# Shaping a nanobody against a phosphocarrier protein

A lysine, long and positively charged, stands out from a largely helical patch on a phosphocarrier protein from the Terrabacteria group. That patch is the site our nanobody faces.

Target sequence: MEQCKYVITDELGIHARPAGQLVQLAGKFACELRLVNAQGEQCDLRQVFKVLSLGVRCGDQVTVVADGVDESAACAALQAFLRENL

Starting nanobody: QVQLVESGGGLVQAGGSLRLSCAASGFTNNILAVWWYRQAPGKEREWVAAILMVGDITWYADSVKGRFTISRDNAKNTVYLQMNSLKPEDTAVYYCNVLDNASPYYLGDYWGQGTQVTVSA

Structure prediction before any mutation:
């Protein structure tokens, strides 16, 4: 199991466009993927409506939790995506 | 119009090498990542190697790690798969898969038609 953390800088938080892209990228990995908001609520990172429902805002720290054979690559790719887009 | 053109497949003896190319055209600086997949007859398609364009982060399936290398040429918008020390079990149709982020609502997900790699004993 691997975790990576990121503080959201996008003024709109995790809004529909980057949420959809994040979920699509997550779907390319075999490991289990979850997103955890600042309040400790979590969701399957492959379900866009659940990602949006976490209510992540600008300035919130999120945690990506990856568990599986490609967990390190998934965390690295998702963290890089967050840095470039959120 | 977006196009993916795969090349470099063929017949090779075990222990040999091939370099596959995935040339992408019509993509305007929006390619996020490229995967190589393979599918042998009667088997499920499996992931082989991938590259994230930001930071040139690469990752590989255990079955090819140390033998295959994914790389890119920014000037040609082309991704390569260098396959060394080939084994008969590497025989498959190899596909490139491109994700781009040009769409405002989702990543574009594009596949090539595949190139056959055959490794004889």
């Amino acid at each position: 199991m691997e975790q990576c953390k990121y503080v959201i800088t996008d003024e709109l938080g995790i809004h529909a466009r980057p949420a959809g892209q994040l979920v699509q990228l997550a779907g390319k990995f075999a490991c289990e993927l979850r997103l955890v908001n600042a309040q400790g609520e979590q969701c399957d990172l492959r379900q866009v409506f659940k990602v949006l429902s976490l209510g992540v805002r600008c300035g919130d720290q999120v945690t990506v939790v990856a568990d599986g054979v490609d967990e390190s690559a998934a965390c690295a790719a998702l963290q890089a995506f967050l840095r470039e887009n959120l | 119009q977006v196009q993916l053109v795969e090349s470099g497949g063929g017949l090779v003896q075990a222990g040999g090498s091939l370099r596959l190319s995935c040339a992408a055209s019509g993509f305007t600086n929006n390619i996020l990542a490229v995967w190589w997949y393979r599918q042998a007859p009667g088997k499920e398609r499996e992931w082989v190697a991938a590259i994230l364009m930001v930071g040139d982060i690469t990752w590989y399936a255990d079955s090819v790690k140390g033998r295959f290398t994914i790389s890119r040429d920014n000037a040609k918008n082309t991704v390569y798969l260098q396959m060394n020390s080939l084994k008969p079990e590497d025989t498959a149709v190899y596909y490139c898969n491109v994700l781009d982020n040009a769409s405002p609502y989702y990543l574009g997900d594009y596949w090539g038609q595949g190139t056959q790699v055959t490794v004889s004993a």

Structures and outcomes alike are computed, with each effect coming from a comparison of predicted interfaces and none from measurement. Numbering runs sequentially along each chain, without an antibody scheme. Every mutant is built from, and compared with, the baseline: the best design so far.

## CDR1 and the CDR3 loop

What does L32F + Y106G do to the starting nanobody?

Result: The pair is predicted to be harmless but no help, so the baseline stays. In CDR1, Leu32 packs on the target's Phe81, and the larger Phe32 also reaches Leu25. In CDR3, position 106 only grazes the target with or without its ring.

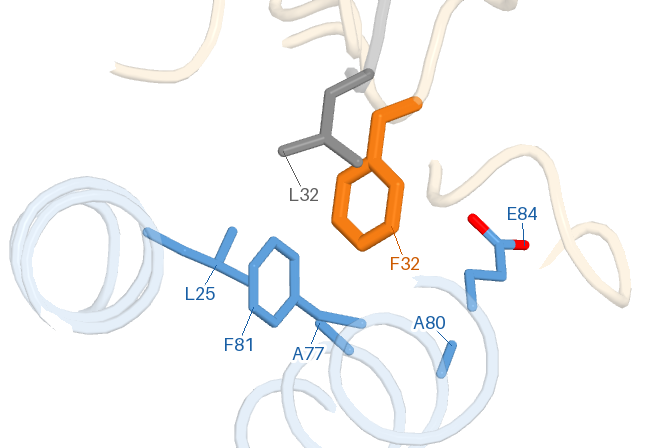
L32F beside target Leu25 and Phe81, with the old side chain gray, the new one orange and target residues blue. Only one of the repeated predictions is pictured each time, with dashes for its possible hydrogen bonds; only those that persist from model to model count as bonds in the text.

How does Y105D + Y106N, in CDR3, fare?

Result: This mutant is a poorer predicted binder. Both tyrosines only brush the target, around Arg17 and Gln21, yet their smaller polar replacements leave no reliable pose. Such light contacts do not explain the loss.

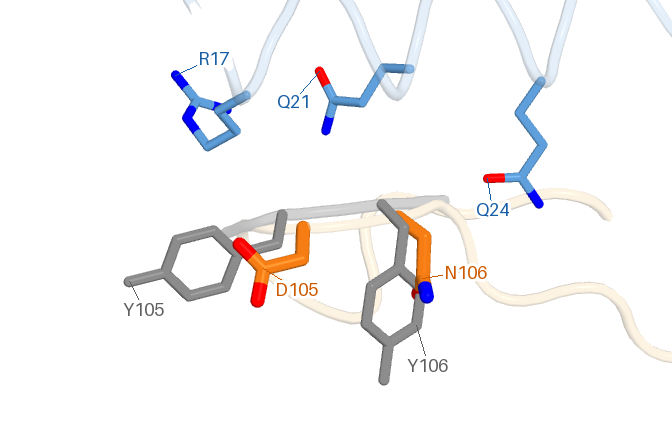
Y105D + Y106N near target Arg17, Gln21 and Gln24.

What follows from S103R + L107I in the same loop?

Result: Binding is much less likely, by the model. The binder's Leu107 packs on target Gln21 and Gln24, and its backbone hydrogen-bonds to Gln24. The mutant has no dependable placement. Isoleucine's branching may disturb that fit, or Arg103 may be repelled by target Arg17.

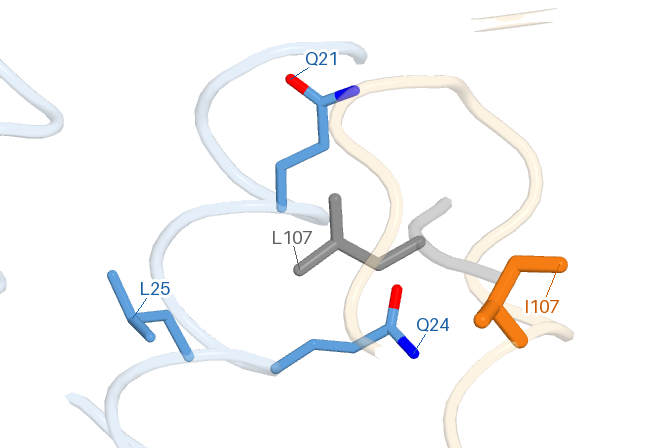
L107I, laid onto the earlier pose, near target Gln21, Gln24 and Leu25.

What about A33M + Y105F + Y106G, spanning CDR1 and CDR3?

Result: Predicted binding is essentially unchanged, and the baseline stays. Met33 reaches the target's Ala77, where the short Ala33 made no steady contact, while positions 105 and 106 offer little. The target's Lys28 gains a salt bridge to binder Asp109 but loses a hydrogen bond from Tyr37, so the changes may cancel.

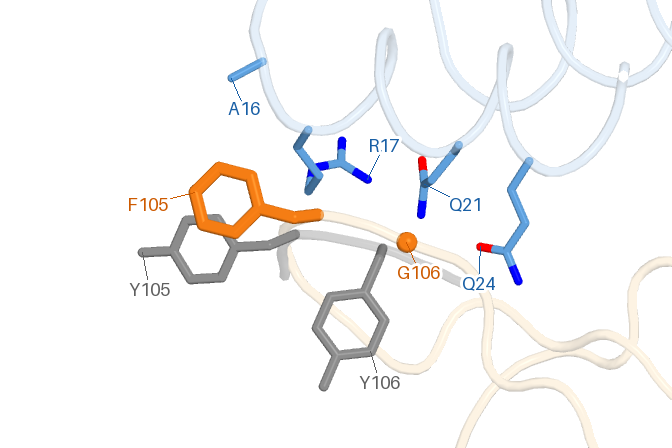
Y105F + Y106G near target Arg17, Gln21 and Gln24.

How does the CDR3 pair L99Y + P104D compare?

Result: It is predicted to impair binding severely. The binder's Leu99 packs on target Lys28, Pro104 skims Arg17, and the mutant finds no trustworthy pose. Tyrosine's hydroxyl may be hard to bury, or losing proline may loosen the loop.

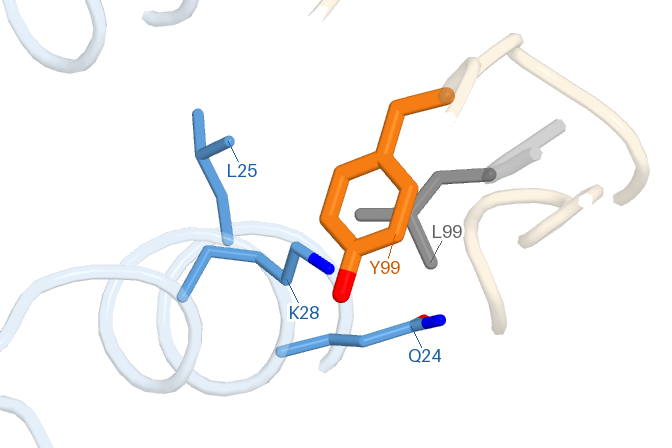
L99Y near target Gln24, Leu25 and Lys28.

## Across the three CDRs

What happens with A33M + G55N + L99F, one mutation in each CDR?

Result: The modelled interaction gets stronger, and this mutant becomes the baseline. The pose shifts. Where Leu99 lay against target Lys28, Phe99 packs on Gln21, Gln24, Leu25 and Phe81. Met33 gains target Phe29 and Ala77, while position 55 still makes no steady contact. Better filling of this hydrophobic surface plausibly outweighs losses such as binder Val54's contact with Glu84, though no mutation can take sole credit.

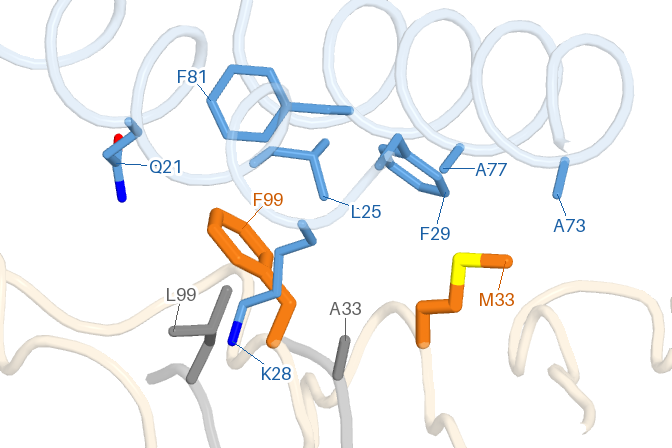
L99F + A33M among target Leu25, Phe29, Ala77 and Phe81.

Where does Y106S + G108E, in CDR3, lead?

Result: It gives a better predicted binder and is carried forward. In the shifted pose, Tyr106 hydrogen-bonds to the target's backbone at Arg17, Gly20 and Gln21, whereas Ser106 merely grazes Gln24. Glu108 brings a negative charge near target Lys28, which may help, but the contacts do not readily explain the gain.

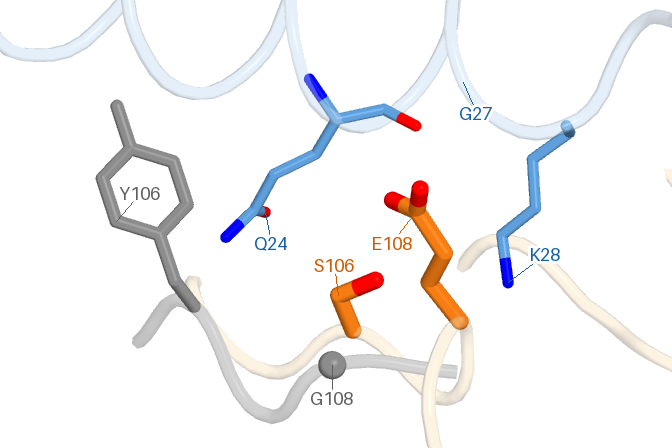
Y106S + G108E near target Gln24 and Lys28, with the old binder laid onto the new pose.

What is the effect of W59N + P104L, in CDR2 and CDR3?

Result: The pair is predicted to be very harmful. The binder's Trp59 covers target Ser72, Ala73 and Ala76, small residues that leave room for a broad ring. The mutant cannot be placed reliably. Asparagine probably covers too little, although the lost proline may also matter.

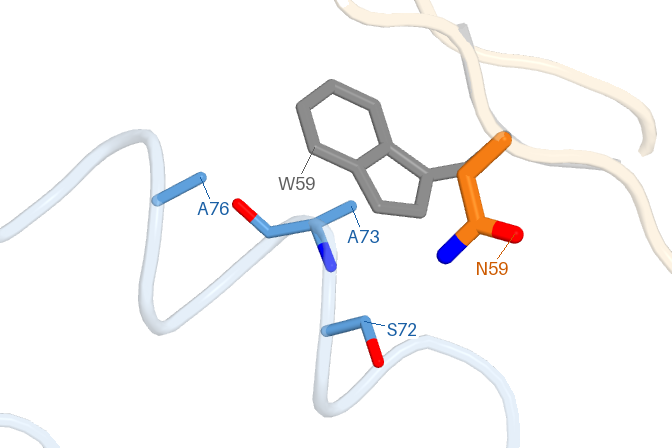
W59N, laid onto the earlier pose, near target Ser72, Ala73 and Ala76.

How does L52I + F99M + N101S fare in those same loops?

Result: It is far less likely to bind, by the model. In the baseline, Leu52 packs on target Ala76 and Ala80, Phe99 on Gln24, Leu25 and Phe81, and Asn101 hydrogen-bonds to Glu84 and Asn85. With all three altered, no convincing pose emerges and the blame cannot be divided.

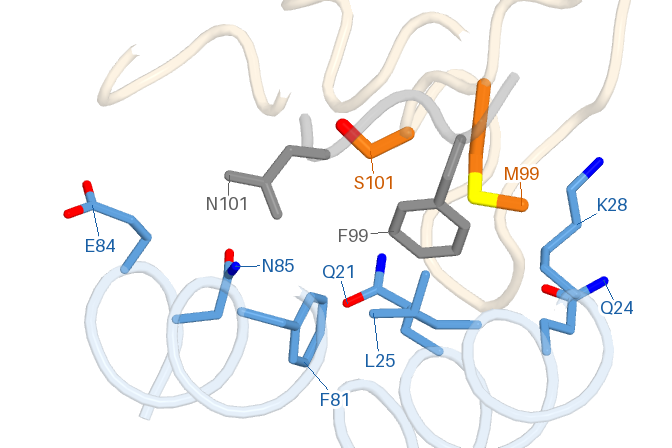
F99M + N101S near target Leu25, Phe81, Glu84 and Asn85.

What does F99V + S103A do within CDR3?

Result: Predicted binding gets much weaker, with no settled pose. The binder's Ser103 has no steady contact to lose, so the likelier cause is valine, too short to span target Leu25 and Phe81 as Phe99 does.

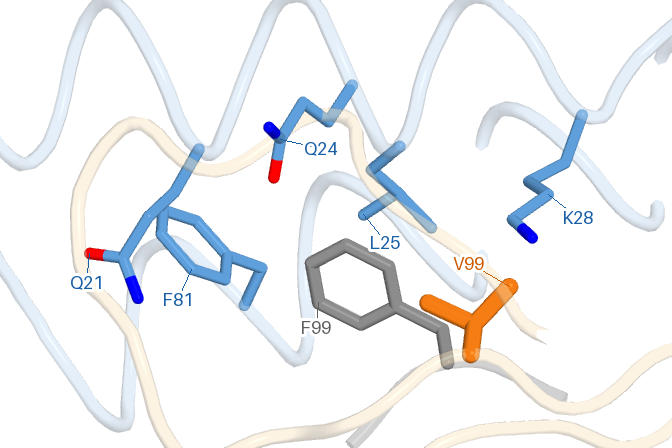
F99V, laid onto the earlier pose, near target Gln24, Leu25 and Phe81.

And L52V + N101R, in CDR2 and CDR3?

Result: This is a far poorer predicted binder, again without a reliable pose. Valine may fall short of the target alanines that Leu52 covers. Arginine could in principle pair with target Glu84, but may be too long for the space Asn101 occupies.

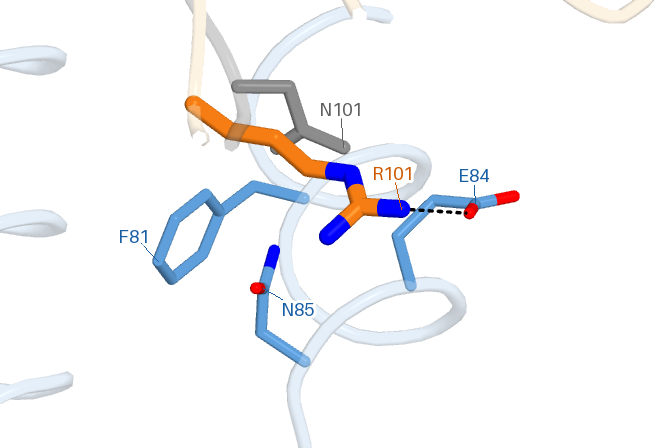
N101R near target Phe81, Glu84 and Asn85.

What comes of F99L + N101Q in CDR3?

Result: These mutations are predicted to impair binding greatly, and the pose becomes uncertain. Leucine, tolerated at 99 in the starting pose, lacks the ring that now meets target Phe81. Glutamine's extra length may also misplace the amide that bonded to target Glu84 and Asn85.

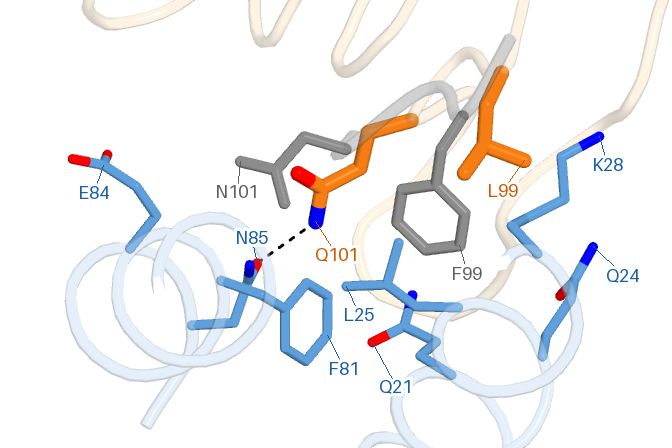
F99L + N101Q near target Leu25, Phe81, Glu84 and Asn85.

## CDR1 and the ends of CDR3

How does L32F + V98L affect the current baseline?

Result: The pair is predicted to be helpful and is kept. Phe32 retains leucine's contacts with target Leu25 and Phe81 and adds Ala77, Ala80 and Glu84. Position 98 keeps its backbone hydrogen bond to target Lys28. The wider packing is a plausible cause, but L32F brought no gain in the first mutant, so its surroundings or Leu98 may matter.

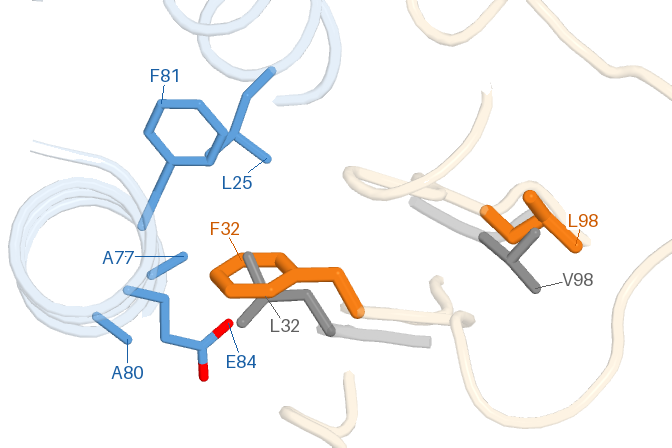
L32F among target Leu25, Ala77, Ala80, Phe81 and Glu84.

What does V34S, in CDR1, do alone?

Result: Binding is more likely, by the model, making this the new baseline. Neither side chain steadily touches the target, and binder Asn101 loses its hydrogen bond to Glu84. The contacts leave this gain unexplained.

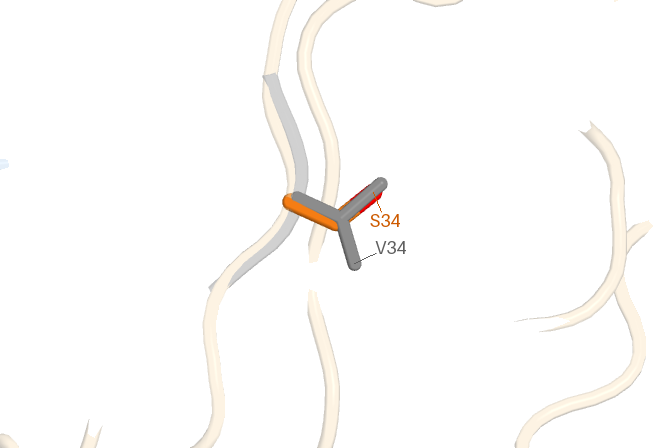
V34S, with no target residue close enough to be drawn.

How does M33V + L98I, in CDR1 and CDR3, turn out?

Result: The modelled interaction gets far weaker. Met33 packs on target Phe29 and Ala77, but the shorter Val33 only brushes Leu25 and Ala77. Ile98 loses the backbone hydrogen bond to target Lys28. Valine kept that bond earlier, so branching near the backbone is not a sufficient explanation.

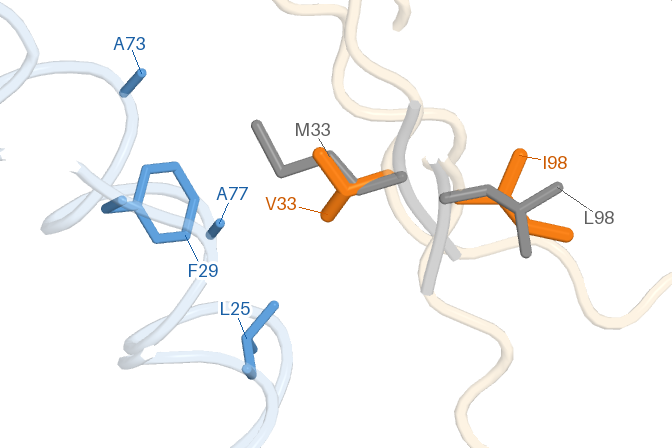
M33V + L98I near target Leu25, Phe29 and Ala77.

What is the effect of F99L + Y105F + L107M in CDR3?

Result: The mutant is a much poorer predicted binder. Leu99 only grazes target Leu25 and Lys28, giving up the ring's broad packing. Phe105 gains target Arg17, and Met107 trades packing on Gly20 and Gln24 for Phe81 and a backbone bond to Gln24. These additions apparently cannot compensate.

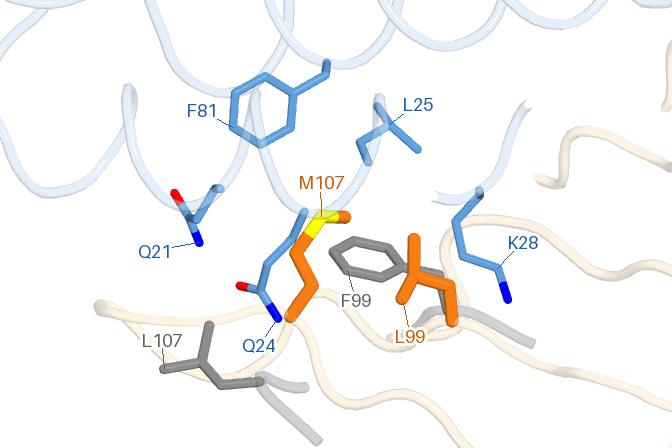
L107M + F99L near target Gln21, Gln24, Leu25 and Phe81, with the old binder laid onto the new pose.

What about N97P + F99A + L107M in the same loop?

Result: The combination is predicted to be highly harmful. Proline cannot supply Asn97's hydrogen bond to target Lys28, and Ala99 scarcely reaches Leu25. Met107 holds none of leucine's contacts with target Gly20, Gln21 and Gln24. Any of these losses could contribute.

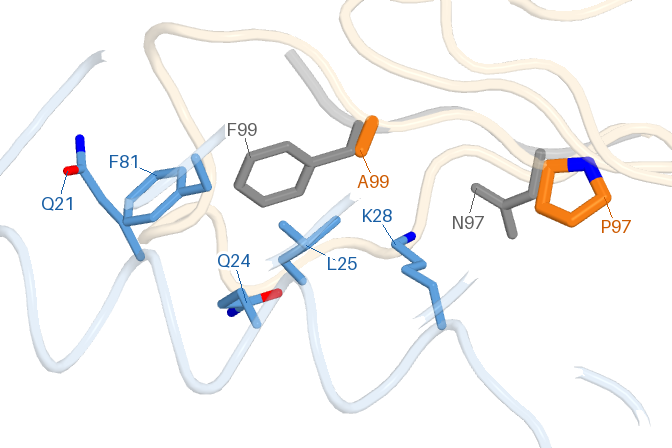
F99A + N97P near target Leu25, Lys28 and Phe81.

How does F32N + M33F + F99W, across CDR1 and CDR3, compare?

Result: It is much less likely to bind, by the model, and has no credible pose. Polar Asn32 replaces a ring packed on target Leu25 and Phe81, while the bulkier Phe33 and Trp99 may crowd the surface their predecessors fitted.

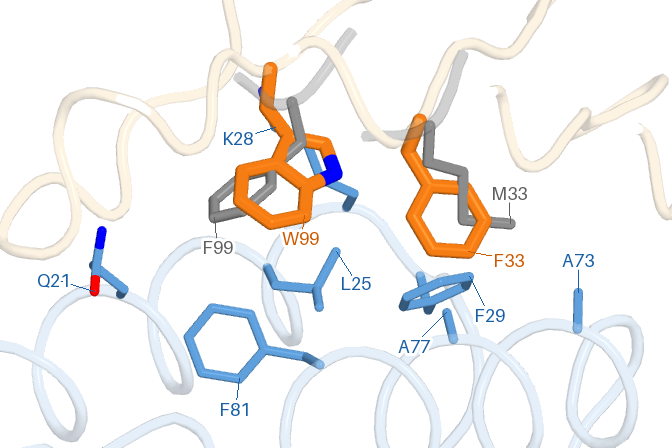
F99W + M33F, laid onto the earlier pose, near target Leu25, Phe29, Ala77 and Phe81.

## The whole interface

The best design carries L32F + A33M + V34S + G55N + V98L + L99F + Y106S + G108E. It is a far better predicted binder than the start, with a confidently modelled interface.

Final nanobody: QVQLVESGGGLVQAGGSLRLSCAASGFTNNIFMSWWYRQAPGKEREWVAAILMVNDITWYADSVKGRFTISRDNAKNTVYLQMNSLKPEDTAVYYCNLFDNASPYSLEDYWGQGTQVTVSA

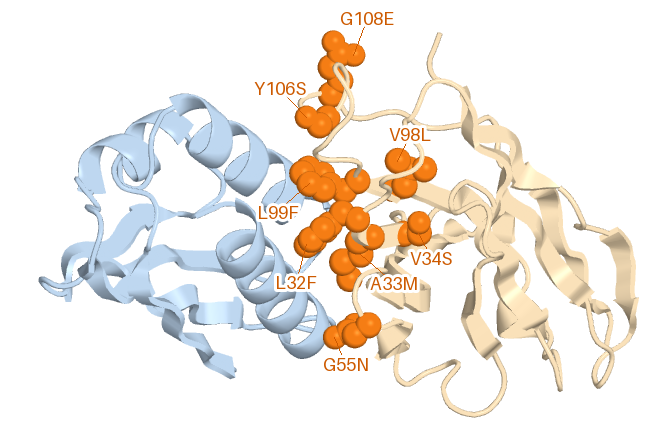
The final complex, with the target pale blue, the binder pale orange and side chains that differ from the start as orange spheres.

The predictions favor hydrophobic cover for the target's Leu25, Phe29, Ala77 and Phe81, supplied by phenylalanines at binder positions 32 and 99 and a long, flexible methionine at 33. Alongside, binder Trp35 packs on Leu25, Lys28 and Phe29, Leu52 on Ala77, Trp59 on Ser72, Ala73 and Ala76, and Leu107 on Gly20, Gln21 and Gln24.

They also favor polar partners for the target's Lys28: hydrogen bonds from binder Asn97 and the Leu98 backbone, and a salt bridge from Asp109. Serine is preferred to valine at binder position 34, for reasons the contacts do not reveal.

The predictions argue against replacing the binder's Phe99 with anything smaller or larger, shortening Met33, or swapping out Leu52, Trp59, Asn97, Asn101, Pro104 or Leu107. These warnings all come from combined mutations, so each single position remains less certain than the overall pattern.